Substitutions in a minibinder against HopD2

The target was the Burkholderia effector protein HopD2, or possibly one domain of it: MTNIAKSGGFKPPVTSESGSDERCIQKTRQQPQDAEHSARHPTLSILPRKPEAGTRAGDDGIATLPRISSLRFAQPERELDPVLTYDRTPPPEDQPGSAEHFRYFRTTSDLSALPAHFNREGLDDLRLSGSETISTTGQVERIARSANIQNRDQLHIVDVRQESHVVAGRYALTLRGLKDWANVGLSHEEALQREADWIGDLRRSEHLTIHSAEDMKSGVRPMRSVTLHRPEIVSEQALVERTGANYARLTVTDHLRPGNDAVDRFVDIVRQMPSGAALHVHCKGGRGRTTTFMAIYDMLRNARRVSADGIIDRQGELGHYQLRKIDGQNAVFRQDRLSFLYAFHEYARQNPDGQPQTWSAWLASRPGAGARATDGVPAARD

The starting design was a 63-residue minibinder: MKSDDEIDKERMEKAQADFLQALQEFEEESEKNGGNSKEAREKLFALMAKFARLLQKIEERNR

Modelled complex:
Amino acid sequence: MTNIAKSGGFKPPVTSESGSDERCIQKTRQQPQDAEHSARHPTLSILPRKPEAGTRAGDDGIATLPRISSLRFAQPERELDPVLTYDRTPPPEDQPGSAEHFRYFRTTSDLSALPAHFNREGLDDLRLSGSETISTTGQVERIARSANIQNRDQLHIVDVRQESHVVAGRYALTLRGLKDWANVGLSHEEALQREADWIGDLRRSEHLTIHSAEDMKSGVRPMRSVTLHRPEIVSEQALVERTGANYARLTVTDHLRPGNDAVDRFVDIVRQMPSGAALHVHCKGGRGRTTTFMAIYDMLRNARRVSADGIIDRQGELGHYQLRKIDGQNAVFRQDRLSFLYAFHEYARQNPDGQPQTWSAWLASRPGAGARATDGVPAARD
Amino acid sequence: MKSDDEIDKERMEKAQADFLQALQEFEEESEKNGGNSKEAREKLFALMAKFARLLQKIEERNR
Repeated sequence: MTNIAKSGGFKPPVTSESGSDERCIQKTRQQPQDAEHSARHPTLSILPRKPEAGTRAGDDGIATLPRISSLRFAQPERELDPVLTYDRTPPPEDQPGSAEHFRYFRTTSDLSALPAHFNREGLDDLRLSGSETISTTGQVERIARSANIQNRDQLHIVDVRQESHVVAGRYALTLRGLKDWANVGLSHEEALQREADWIGDLRRSEHLTIHSAEDMKSGVRPMRSVTLHRPEIVSEQALVERTGANYARLTVTDHLRPGNDAVDRFVDIVRQMPSGAALHVHCKGGRGRTTTFMAIYDMLRNARRVSADGIIDRQGELGHYQLRKIDGQNAVFRQDRLSFLYAFHEYARQNPDGQPQTWSAWLASRPGAGARATDGVPAARD
Repeated sequence: MKSDDEIDKERMEKAQADFLQALQEFEEESEKNGGNSKEAREKLFALMAKFARLLQKIEERNR
């Protein structure tokens, strides 16, 4: 999904969203635990971080890199500065089923949306689902029910968003830069630390003015806004773990193929999943990044019996996001991602279930396999 | 002679390709040097700014 006027682009219909989840609003104050739960190494803790000793107060972010909003070069573009946004207006609390509503929810446990001519081999064993971002415990309950999971600790939620996000009262907040790129140029650990620091700032605020992401994206001005007074701030990790489900975070840049670090982390998650576990993947919108990770999970399980095109096409159909559509404003990014998907299918065919090689090790052992699709395009100067 | 739409498409595709190349360089340096390349980050930020300006010009023309 692009931020520019689109020809031929898919836009989901406007639907009412679940917004009556009082469980989300009433969650107690909790420390951010995003990366710490995922990476419990005794020798390295990246969160929380103290300011560097060389940082001086009063240097308007110049001495504190990398801050996307305070780029050191002359940065005339205000649209590079992140804006505190809400992803959508919460649906009315009294709307039936609103607490469990997702946009773009799909599951391999219900193939009624998949036309009969698609190859279905191996889908019924996946216990795989995808959606837009999670902001309520009712949504987690729906995921578990759709996968027929009796024990919540068999449910694994993989949040693939690089961009910083949190739940504030009934609102799903995103710290939104251009194309959701506020954290581009940060490592996985740096992005999680920035998110933890940001969440701390939000918790210390008396008032939060939040702006409509829909209006920001569509160019509507003035943007709708809401001012919240001391809302309860709950990280997605805390929200998910409160239900008894497992949470893992990947930091995948919106619109782009996943970086090799994120792919290796995902393969490691799959390697460690117990028998009978269910996997749910989500990004912000539940479309490009979500469908990509559903496809590579399907490949890890099924690449030896289903072709790359078969897997790409069925996951695209289930998610209403055609991974092979490479036109429009993101055509080059989409082509690069498609090339990744074909390479990953070959990796998964040679390394079923992600074994014995990691993705990065396999990639390094093959001539030219890891190159992005940038050849033949002139250097950019405007 | 190319139309404005063809020129915009070519510029957008070029900007995407340049961004992907800068991202690849950043990822390679991060793997080799532990993710500390200031120059690679600055190149990415400069390309993001250029991308933002291109998007603004296209949106203004199409309003």

The target site combined loop residues, including E79, L80, L178, K179, W181 and V184, with helical residues such as E190, V332, F333 and D336. The binder faced it with two helices. All structures and binding effects described here came from computation, not experiment.

Step 1. E13Y, R41V and F45M together were predicted to bind far worse than the starting design. On binder helix 1, E13 had touched target V332. On helix 2, R41 had formed a salt bridge with target E190 and a hydrogen bond to the G185 backbone, while F45 lay against I68 and L71. Valine can make neither polar interaction, but the variant had no reliable pose and no single cause could be identified.

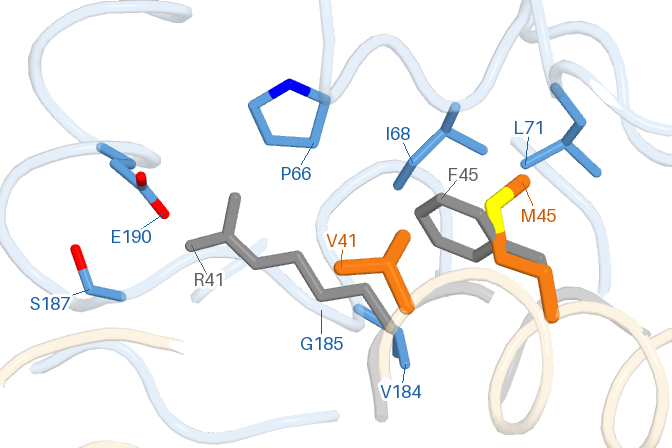
F45M and R41V overlaid on the earlier pose near target I68, L71, G185 and E190, with old side chains gray, new ones orange and target residues blue. Throughout, dashed lines are the polar contacts of just the one model drawn; a bond that most other predictions lack is treated as absent in the text.

Step 2. M48W alone made the design much less likely to bind, by the model. M48, on helix 2, had nestled against target L80, W181 and V184. The variant could not be placed with confidence, suggesting that this space was too tight for a large, rigid ring.

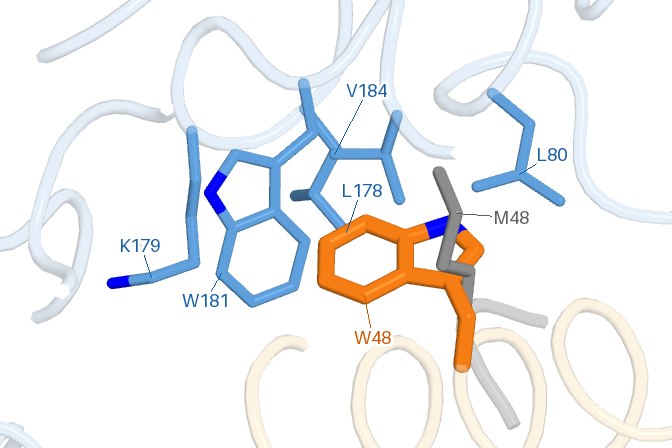
M48W overlaid on the earlier pose beside target L80, W181 and V184.

Step 3. Q16V, L20Q and F51E came out far behind in the prediction. Binder Q16 had hydrogen-bonded to the backbone of target Q329, V332 and F333. L20 had rested on V332, F333 and D336, and F51 on K179, W181 and F333. No dependable pose emerged. Valine cannot make those hydrogen bonds, and the other substitutions put polar groups where hydrophobic ones had packed, so any of them might have contributed.

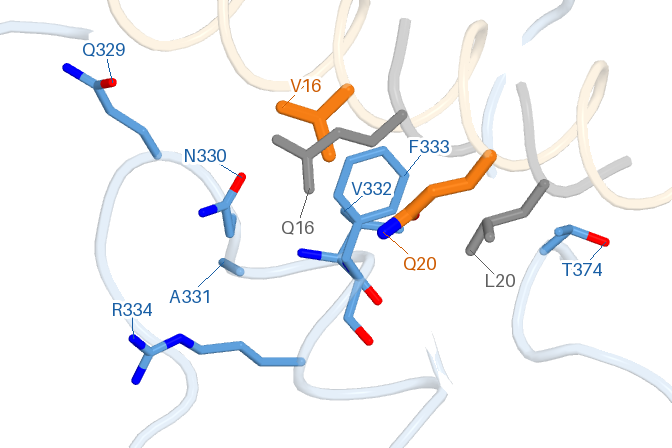
Q16V and L20Q overlaid on the earlier pose near target Q329, V332 and F333.

Step 4. F19L, R41Q and E42Q were expected to hurt greatly. On helix 1, F19 had touched target W181, V184 and F333, whereas leucine reached only W181 in a shifted pose. Q41 lay against target S18, giving up E190 and G185, and position 42 had no steady contact either way. Losing the salt bridge was one plausible cost.

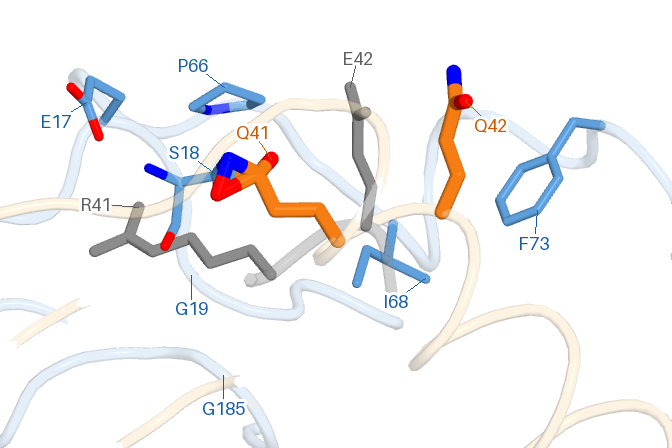
R41Q and E42Q with target S18 and G185.

Step 5. With K14I, L20M and E59A, the design was expected to be a far weaker binder, and its pose was uncertain. Only L20 had held steady contacts, at target V332, F333 and D336. Flexible methionine may have fitted less well there, though the other substitutions could have affected the binder's own helices.

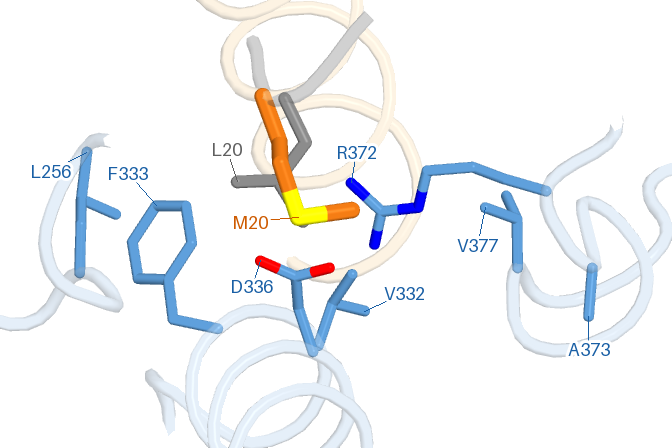
L20M near target V332, F333 and D336.

Step 6. D18F, K38R and E42W were predicted to bind worse. None of these binder positions had steadily touched the target. Now F18 grazed target P48 and W42 met P66, while R38 stayed free. The pose shifted, separating binder F45 from L71 and breaking the salt bridge from binder R53 to E77. The new peripheral contacts apparently did not make up for these losses.

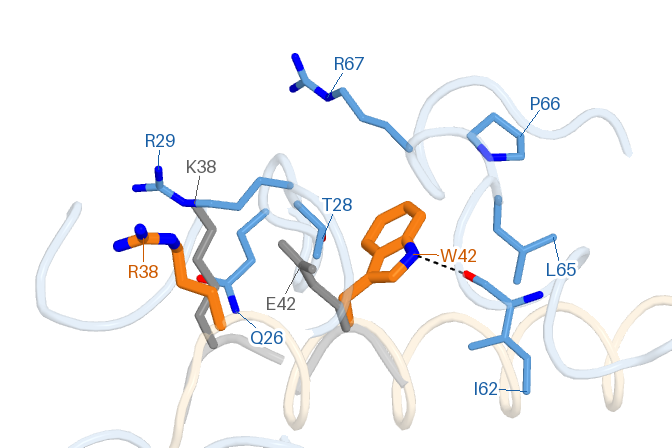
E42W and K38R near target L65, P66 and R67, with the old binder overlaid on the new pose.

Step 7. K14R, M48L and F51Y left predicted binding about unchanged, so the starting design remained the running best. Binder R14 made no steady contact, Y51 kept phenylalanine's partners, and L48 retained only target W181. Binder Q16 lost its hydrogen bond to F333 as the pose moved. In this combination, both conservative interface substitutions seemed tolerable.

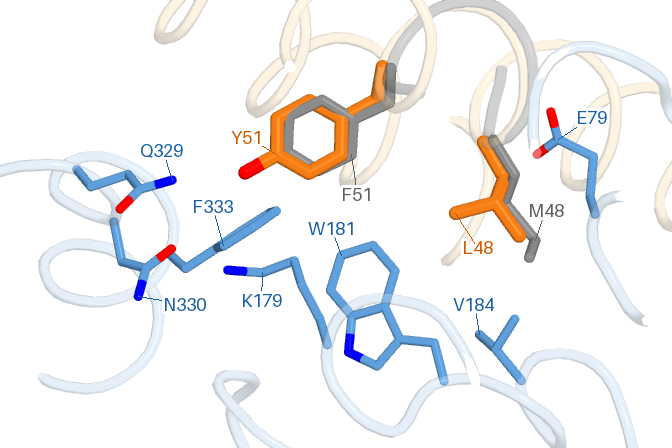
F51Y and M48L beside target K179, W181 and F333, with the old binder overlaid on the new pose.

Step 8. F19I alone came out ahead in the prediction and became the running best. Isoleucine kept target F333 but left W181 and V184. The pose shifted: binder F45 and A49 met L80, and R53 met E79, while F45 left L71, M48 left L80 and R53 stopped packing on E77. The smaller, branched side chain may have let the helices settle more favorably. Leucine had not been tested alone here, so the two could not be compared directly.

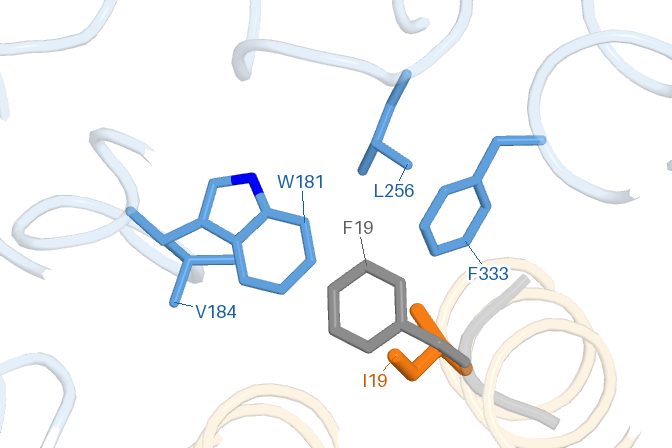
F19I with target W181, V184 and F333.

Step 9. Adding E13R, A49G and A52L to the running best made binding much less likely, by the model. Binder R13 still touched target V332, and L52 extended alanine's L178 contact to K179 and W181. However, G49 lost L80, and the shifted pose parted binder F26 from G185 and R53 from E79. Glycine may have destabilized helix 2, or leucine may have crowded the target loop.

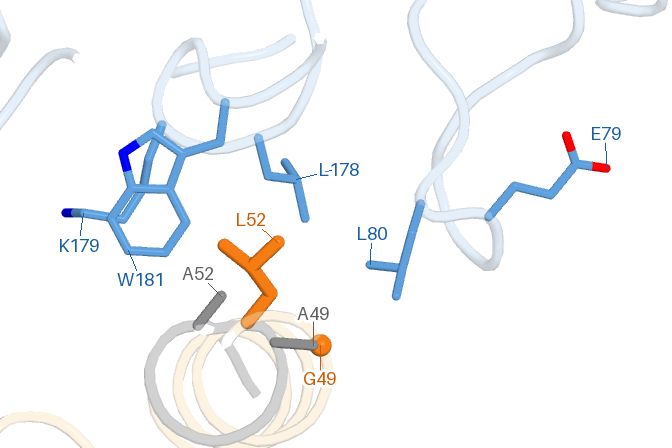
A52L and A49G near target L80, L178, K179 and W181.

Step 10. Q56R alone made no real difference to predicted binding and was not kept. On helix 2, glutamine had only brushed target L178, whereas arginine formed a salt bridge with E79. Binder R53 lost its own contact with E79, so the gain may have been merely an exchange.

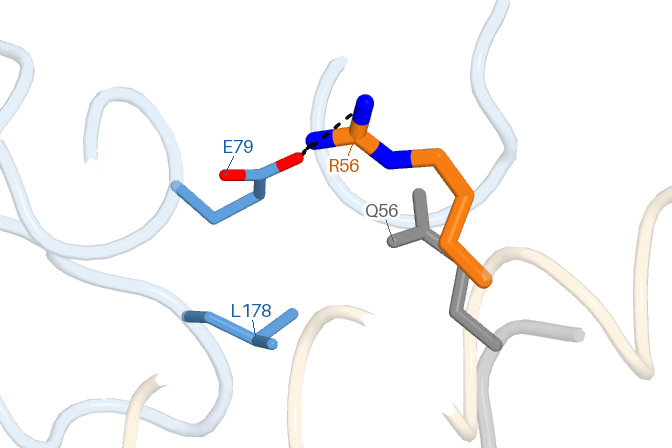
Q56R with target E79 and L178.

Step 11. F26I, M48L and Q56R were together predicted to bind better, and this variant became the running best, retaining F19I. On helix 1, I26 only skimmed target G185, where phenylalanine had packed. L48 kept W181 and V184, and R56 made just glancing contact with E79. These local contacts did not explain the gain. The binder adopted a different pose, and no one substitution could be credited.

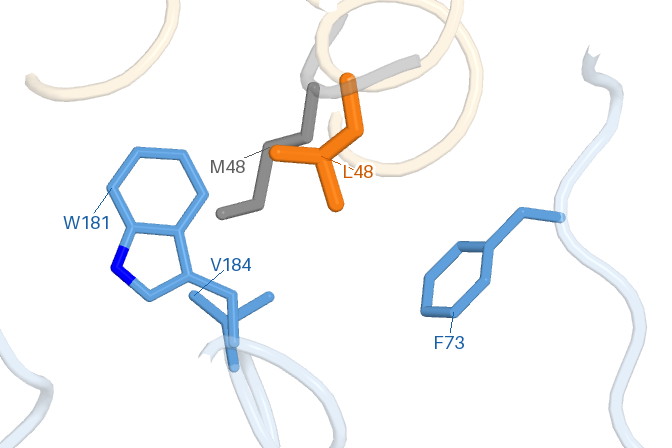
M48L beside target F73, W181 and V184, with the old binder overlaid on the new pose.

Step 12. Q16W, E31R and A52L fell far behind the running best in the prediction, with no trustworthy pose. Binder E31 had only grazed target N260, and A52 had lightly touched Q75, L80 and L178. Q16 had still bonded to the backbone of Q329, V332 and F333, an arrangement tryptophan was unlikely to reproduce, although A52L was also a suspect.

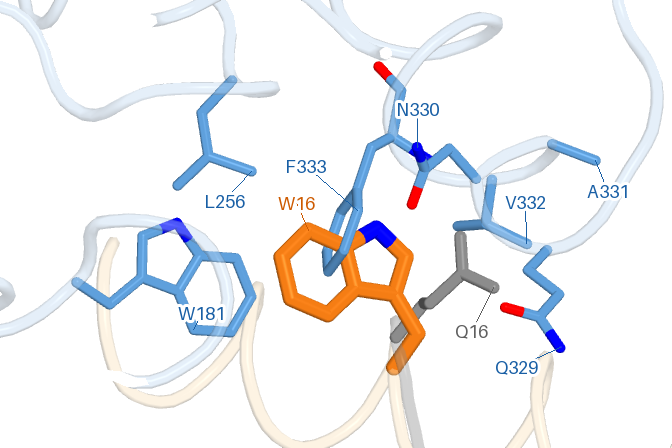
Q16W overlaid on the earlier pose near target Q329, V332 and F333.

Step 13. Q24Y, E27L and R53I were expected to give a much weaker binder. On helix 1, previously uninvolved position 24 gained hydrogen bonds to target R257 and D336. But L27 lost glutamate's hydrogen bond to the N260 backbone, I53 lost light contacts with A74 and Q75, and binder L48 slipped off V184. Tyrosine's new bonds may have come at the expense of the overall fit.

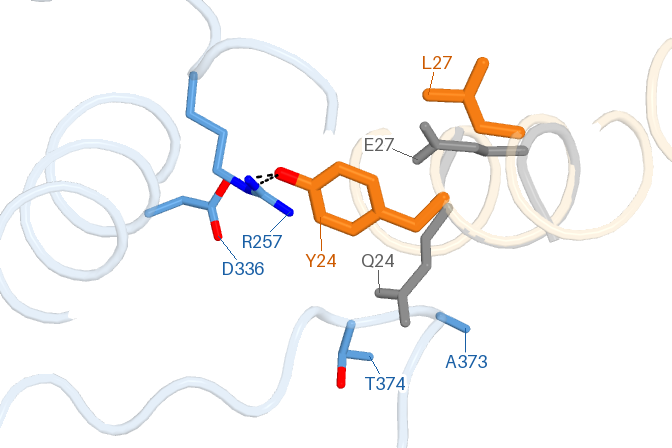
Q24Y and E27L near target R257 and D336, with the old binder overlaid on the new pose.

The best design overall came from step 11 and carried F19I, F26I, M48L and Q56R. It had a confidently modelled interface and was predicted to bind far better than the start: MKSDDEIDKERMEKAQADILQALQEIEEESEKNGGNSKEAREKLFALLAKFARLLRKIEERNR

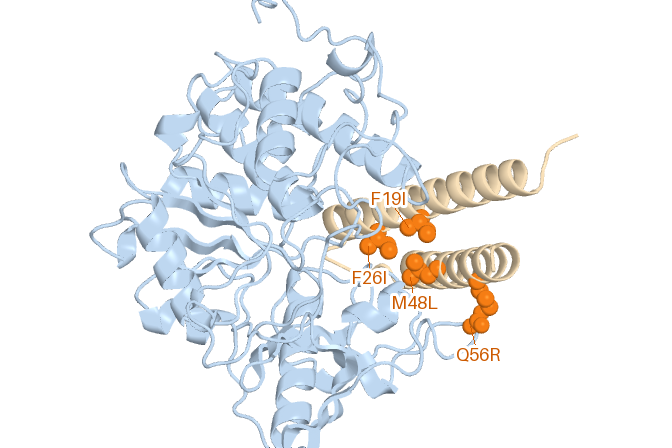
The final complex, with the target pale blue, the binder pale orange and side chains that differ from the start as orange spheres.

The predictions favored moderately sized hydrophobic side chains, binder I19, L20, L23 and L48, over the patch formed by target W181, V184 and F333. An aromatic at binder 51 covered K179 and W181, with L55 against L178. Around this core, they favored keeping binder Q16 for the backbone of Q329, V332 and F333, E27 for the N260 backbone, and R41 for E190. Small residues remained at binder 49, whose backbone bonded to Q75, and at 52. Support for most of these choices came from combined substitutions. The clearest thing to avoid was tryptophan at 48, and more tentatively, trading established polar contacts for bulky peripheral ones.